Recognition of a DUF4352 domain by a nanobody

A strand and a loop make different demands on a binding partner: one offers backbone hydrogen bonds in fixed geometry, the other a more pliable surface, here rich in nonpolar side chains. A nanobody meets both at this site on the DUF4352 domain-containing protein of Methanocella sp. CWC-04. All structures and binding effects described here are computed, not measured.

Target: MCGCIGSGIARGEWGEVDGIKCKVVNVDTETIKDNKNTITVMLQNTRQDPVEFGTDCFRLNGKVQGQHYTPKSGSIKLNPGETKEYELDFSMVLFGKGAYESLEFLGPDKDGSAKYNLDQ

Starting nanobody: QVQLQESGGGLVQAGGSLRLSCAASGNISNILQTGWYRQAPGKERELVASILIDGRTNYADSVKGRFTISRDNAKNTVYLQMNSLKPEDTAVYYCAARRVKGLSPTISADDSSLYWGQGTQVTVSS

Numbering is sequential along each chain, not by an antibody scheme. Each step edits the parent, the best nanobody so far.

Step 1. Ser108→Thr/Asp110→Gly alters CDR3, where Ser108 grazes target Thr70, Pro71 and Met92, and Asp110 hydrogen-bonds to the backbone and side chain of target Ser73. Binding is predicted to be far looser, and no reliable pose emerges. Glycine has no carboxylate to hold Ser73, a plausible cause, though either edit could contribute.

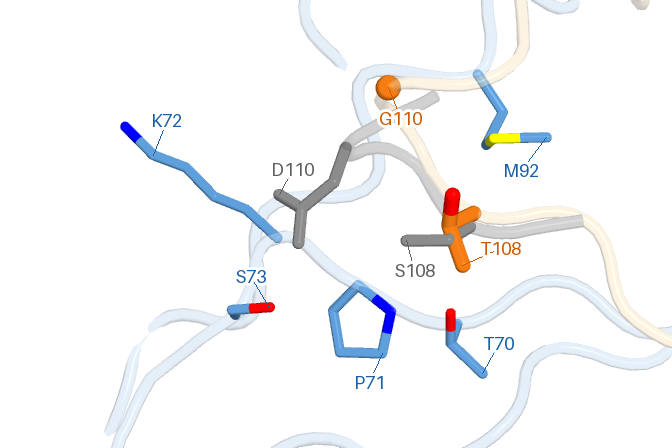
Ser108→Thr/Asp110→Gly near target Thr70, Pro71 and Ser73, with old side chains gray, new ones orange and target residues blue. Only one of the repeated predictions is pictured each time, with dashes for its possible hydrogen bonds; only those that persist from model to model count as bonds in the text.

Step 2. In Ile107→Ser/Ser112→Thr, the isoleucine pairs its backbone with target His68 and Thr70 and rests against Tyr69 and Met92; Ser112 brushes Met92. The edits are predicted to weaken binding. The complex is too uncertain to read, but serine would plausibly leave those nonpolar surfaces uncovered.

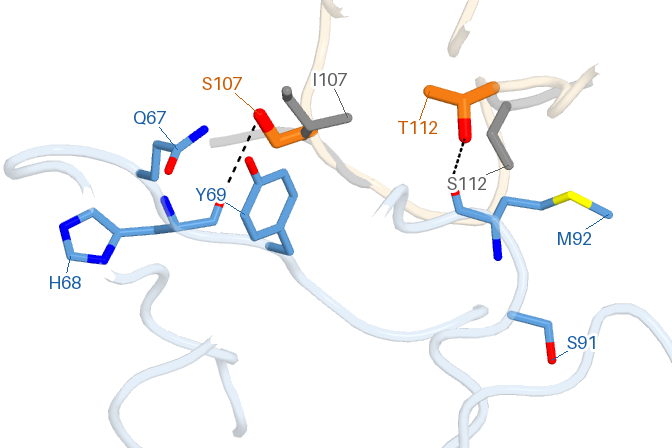
Ile107→Ser/Ser112→Thr near target His68, Tyr69 and Met92.

Step 3. Pro105→Ile/Thr106→Val replaces two residues that meet target His68, the proline through backbone hydrogen bonding and the threonine through packing. Computed binding declines relative to the parent, with no dependable pose. Losing proline's rigidity may disturb the strand pairing, but the edits cannot be separated.

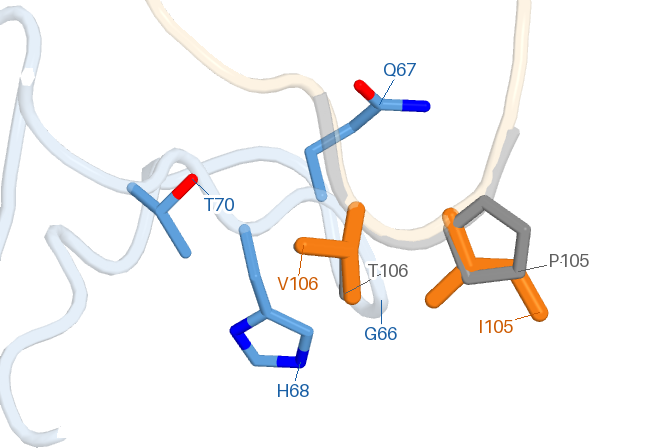
Pro105→Ile/Thr106→Val near target Gln67 and His68.

Step 4. Tyr59→Asn changes a CDR2 residue with no lasting target contact. The variant is expected to bind about as well as the parent. Asparagine also stays clear of the target, which probably explains the indifference.

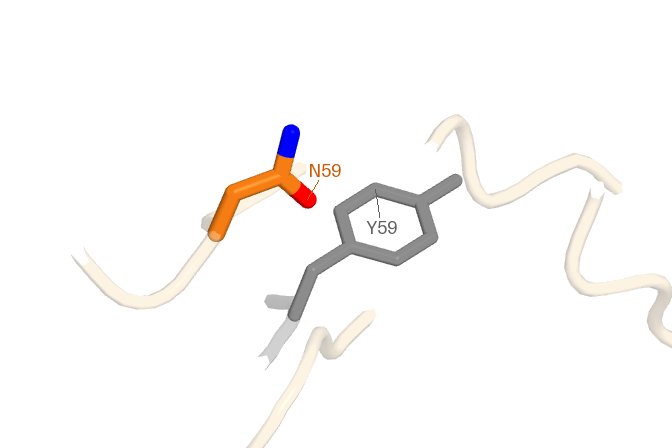
Tyr59→Asn, with no target residue close enough to draw.

Step 5. Arg98→Val removes a CDR3 side chain that hydrogen-bonds to the backbone of target Ser91 and Met92 and lies against Met92. The calculations predict stronger binding, and this variant becomes the parent. Val98 meets target Leu94, and the pose shifts: framework Arg45 gains target Ile32 while Glu44 leaves target Lys33. A nonpolar side chain probably suits this greasy loop better than a charge that is costly to desolvate.

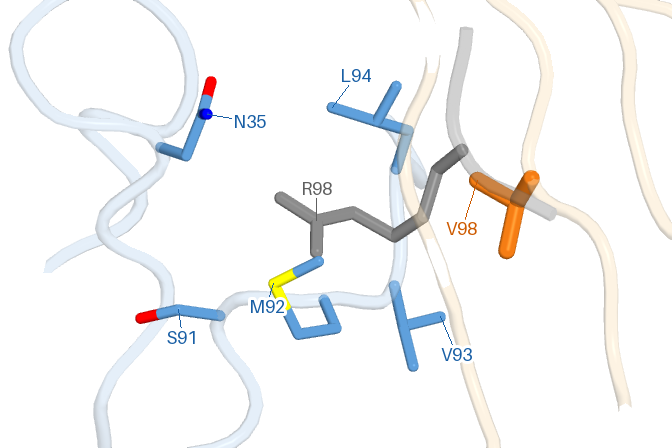
Arg98→Val near target Ser91, Met92 and Leu94.

Step 6. Asn58→Met/Val98→Ile changes a CDR2 asparagine lacking steady contacts and the valine beside target Leu94. Predicted binding is essentially unchanged, so the parent stays. Met58 skims target Lys63, and Ile98 touches Val93 and Phe95, apparently trading one hydrophobic contact for others.

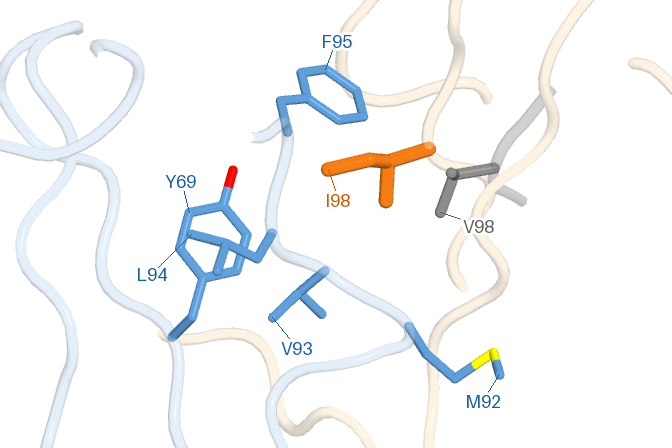
Val98→Ile near target Val93, Leu94 and Phe95.

Step 7. Ser104→Lys adds a charge at a CDR3 position making no persistent contact. Modelled affinity is on par with the parent's. Lysine finds no partner either, presumably remaining in solvent, although Arg56 picks up target Gln65.

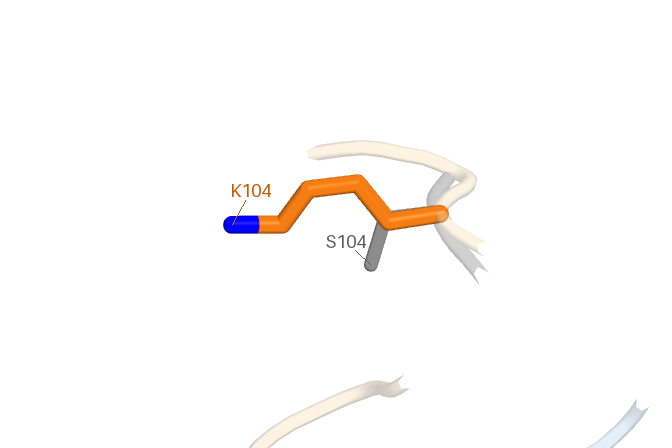
Ser104→Lys, with no target residue within drawing range.

Step 8. Pro105→Ile/Ser112→Tyr replaces the proline paired with target His68 and the serine at the fringe of Met92. The pair is predicted to weaken binding sharply, and no trustworthy pose results. Ile105 also featured in the loss at step 3, which casts suspicion on it, but tyrosine's bulk may add crowding.

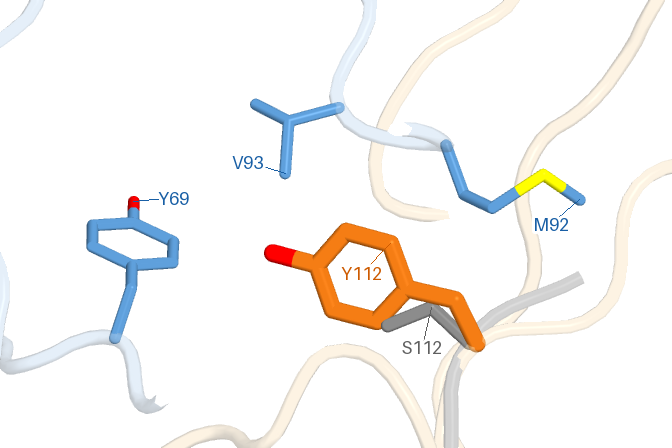
Ser112→Tyr near target Tyr69, Met92 and Val93.

Step 9. Ser108→Asn changes a residue in light contact with target Thr70 and Pro71. Computed binding holds level, and the edit is not kept. Asn108 hydrogen-bonds to Thr70 and the Pro71 backbone, while Ser104 gains a backbone bond to target Gln67. These bonds may merely replace bonds to water.

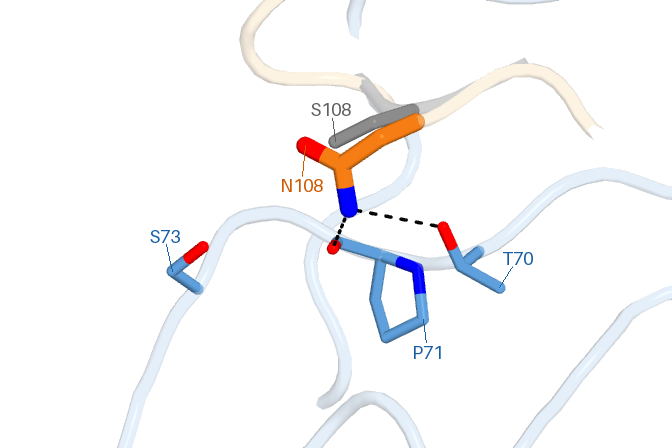
Ser108→Asn near target Thr70, Pro71 and Ser73.

Step 10. Gln33→Val/Arg56→Tyr alters CDR1 and CDR2, where the old residues lean on target Leu94 and Val64, respectively. Binding is predicted to be tighter, and both edits carry forward. Val33 contacts target Phe95; Tyr56 lies against Lys63 and Gly98 and hydrogen-bonds to the latter's backbone. The pose shifts, pairing the backbones of framework Arg45 and Leu47 with target Ile32 and Glu30. Leu47 also reaches Phe95, while Leu114 leaves Leu94. Nonpolar packing and backbone pairing may both help, and neither edit can take sole credit.

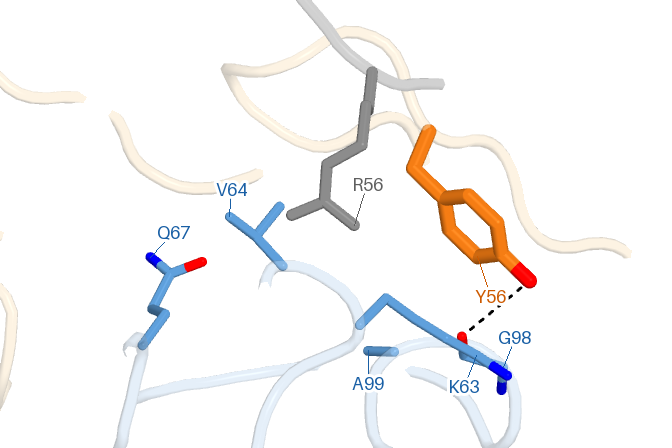
Arg56→Tyr near target Lys63, Val64 and Gly98.

Step 11. Asn58→Asp puts a charge on a residue now resting against target Gly98. The calculations predict no appreciable change in binding, and asparagine stays. Aspartate keeps the contact and adds a hydrogen bond to the Gly98 backbone, perhaps offset by desolvation.

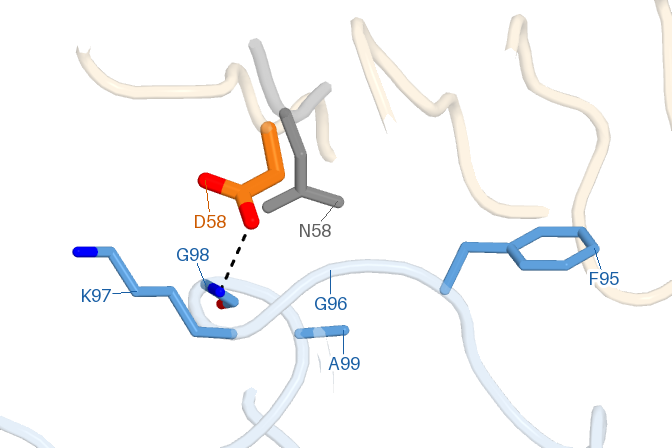
Asn58→Asp near target Phe95, Lys97 and Gly98.

Step 12. Asp54→Gln lengthens and neutralizes a CDR2 side chain lying against target Val64. Computed binding improves, giving a new parent. Gln54 only brushes Val64 and Gln67, so its own contacts explain little. Elsewhere, nanobody Leu32 gains target Phe95, and Tyr37 gains Val93 and a hydrogen bond to the Leu94 backbone; Leu47 loses Phe95 and Val98 loses Met92. The benefit may come from this reseating.

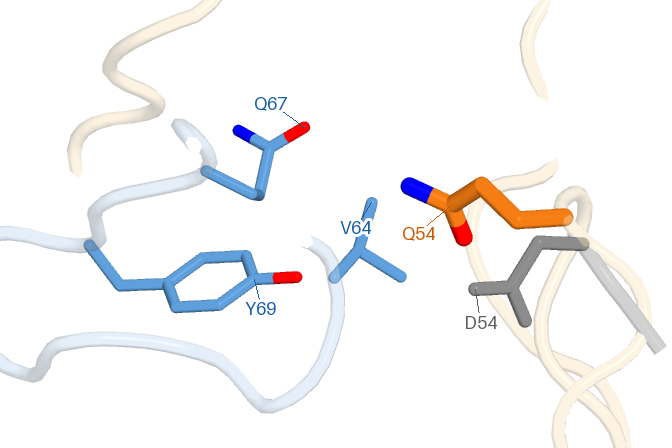
Asp54→Gln near target Val64, Gln67 and Tyr69.

Step 13. Gly35→Asp/Ser112→Asp introduces carboxylates at positions just touching target Leu94 and Ser91, respectively. The variant is expected to bind far more loosely. Asp35 grazes target Asn35, Asp112 presses on Met92, and the pose shifts, separating nanobody Leu32 and Val33 from target Phe95 and Tyr37 from target Ile32. Charge beside the hydrophobic loop is a likely cause, though either edit could be responsible.

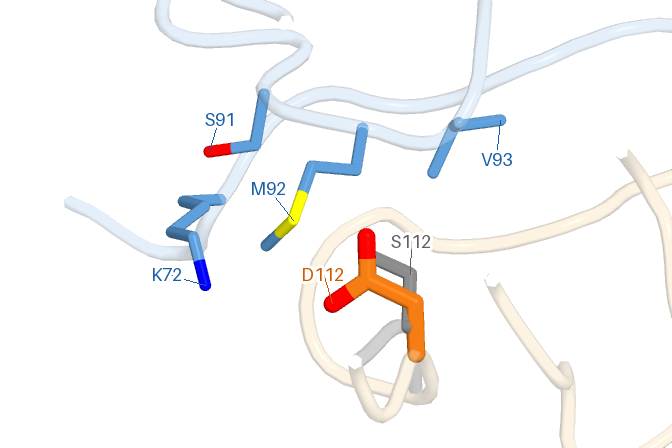
Ser112→Asp near target Ser91, Met92 and Val93.

Step 14. Asp110→Glu extends the side chain that packs against target Lys72 and Ser73 and hydrogen-bonds to the serine's backbone and hydroxyl. The edit is predicted to weaken binding. Glutamate keeps Lys72 and the backbone bond but loses the hydroxyl bond and Ser73 packing, suggesting that it overreaches.

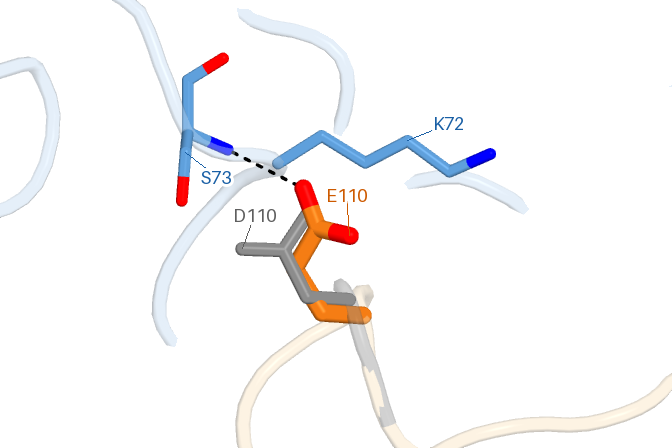
Asp110→Glu near target Lys72 and Ser73.

Step 15. Ala109→Val/Asp110→Asn changes that aspartate together with an alanine whose backbone pairs with target Thr70 and which nestles against Pro71, Lys72 and Phe90. Computed binding falls steeply. Both residues keep their contacts, and valine adds target Met92, so contacts do not explain the loss. Crowding or the missing charge near Lys72 might.

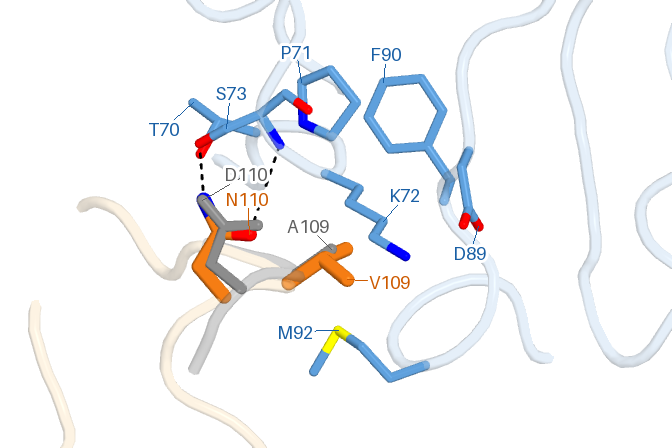
Ala109→Val/Asp110→Asn near target Thr70, Lys72, Ser73 and Phe90.

Step 16. Ala109→Val alone enlarges the methyl group beside target Pro71, Lys72 and Phe90. Binding is predicted to be looser, though less so than in step 15, implying that Asn110 carries its own cost. Val109, Val98 and Ser112 gain target Met92, but Tyr37 loses Val93 and Leu94, and Leu47 swaps Leu94 for Phe95. The added bulk seems to unsettle the hold on the loop.

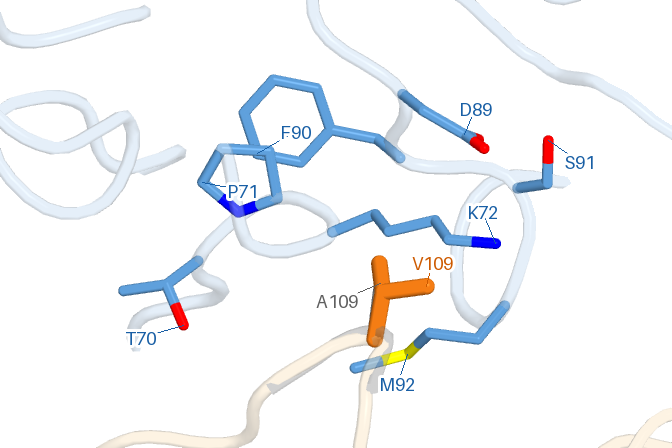
Ala109→Val near target Pro71, Phe90 and Met92.

Step 17. Gln54→Asp/Ala109→Ser restores aspartate beside target Val64 and Gln67 and adds a hydroxyl to the alanine facing Phe90. The calculations predict weaker binding. Asp54 grazes only Val64; Ser109 adds a hydrogen bond to the Thr70 backbone but loses Phe90. Tyr37 again releases Val93 and Leu94. Undoing step 12 could suffice, so serine's share is uncertain.

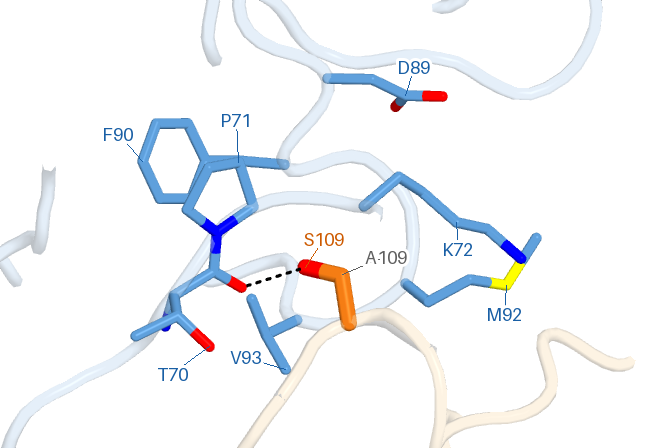
Ala109→Ser near target Thr70, Pro71 and Phe90.

Step 18. Ile107→Pro replaces the residue paired with target His68 and Thr70 and packed against Tyr69 and Met92. Computed binding drops greatly. Pro107 keeps Thr70 and Tyr69 but loses His68 and Met92, and the Leu32 and Tyr37 contacts gained in step 12 disappear. Proline has no amide hydrogen to donate, which probably breaks the strand pairing.

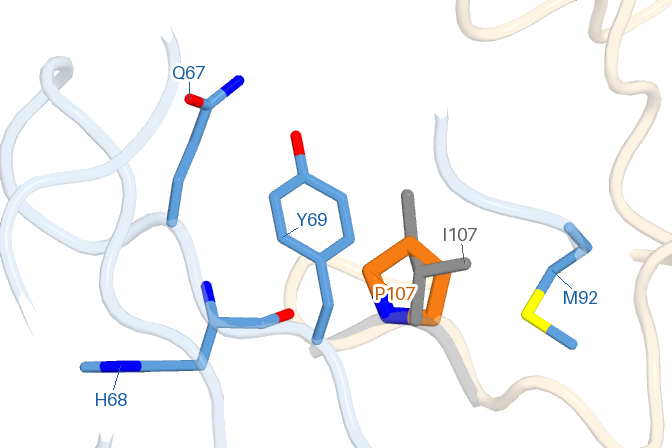
Ile107→Pro near target His68, Tyr69 and Met92.

The best design is that of step 12, carrying Gln33→Val/Asp54→Gln/Arg56→Tyr/Arg98→Val. It is predicted to bind far better than the starting nanobody, with moderate confidence in the modelled interface.

Final nanobody: QVQLQESGGGLVQAGGSLRLSCAASGNISNILVTGWYRQAPGKERELVASILIQGYTNYADSVKGRFTISRDNAKNTVYLQMNSLKPEDTAVYYCAAVRVKGLSPTISADDSSLYWGQGTQVTVSS

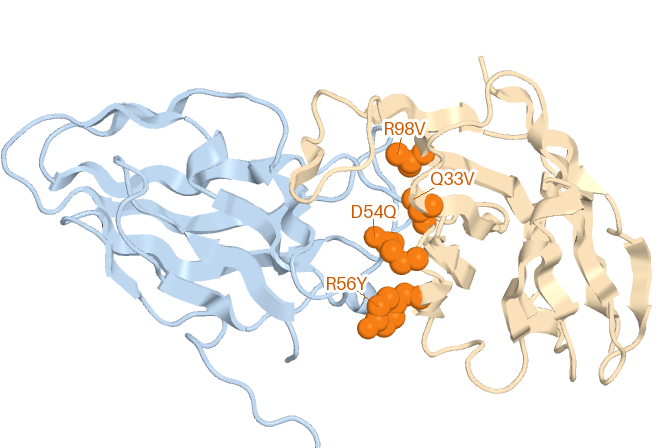
The final complex, with the target pale blue, the nanobody pale orange and side chains that differ from the start as orange spheres.

The predictions favor a CDR3 that pairs its backbone with target His68 and Thr70. This calls for a nonpolar residue with a free amide hydrogen at nanobody position 107, a small alanine at 109 and a short acidic aspartate at 110 facing target Ser73. Pro105 seems worth keeping, although it is never changed alone.

Around target Met92 to Phe95, they favor hydrophobic partners: valine or perhaps isoleucine at nanobody position 98, supported by Leu32, Val33 and Tyr37. Neutral Gln54 is preferred to aspartate, and Tyr56 accompanies Val33 in the favored design. Nanobody Arg45 and Leu47 add backbone pairing with target Ile32 and Glu30.

The predictions disfavor proline at 107, bulk at 109, a longer or uncharged residue at 110, and carboxylates introduced together at 35 and 112. Extra hydrogen bonds from 58 or 108 bring no computed gain.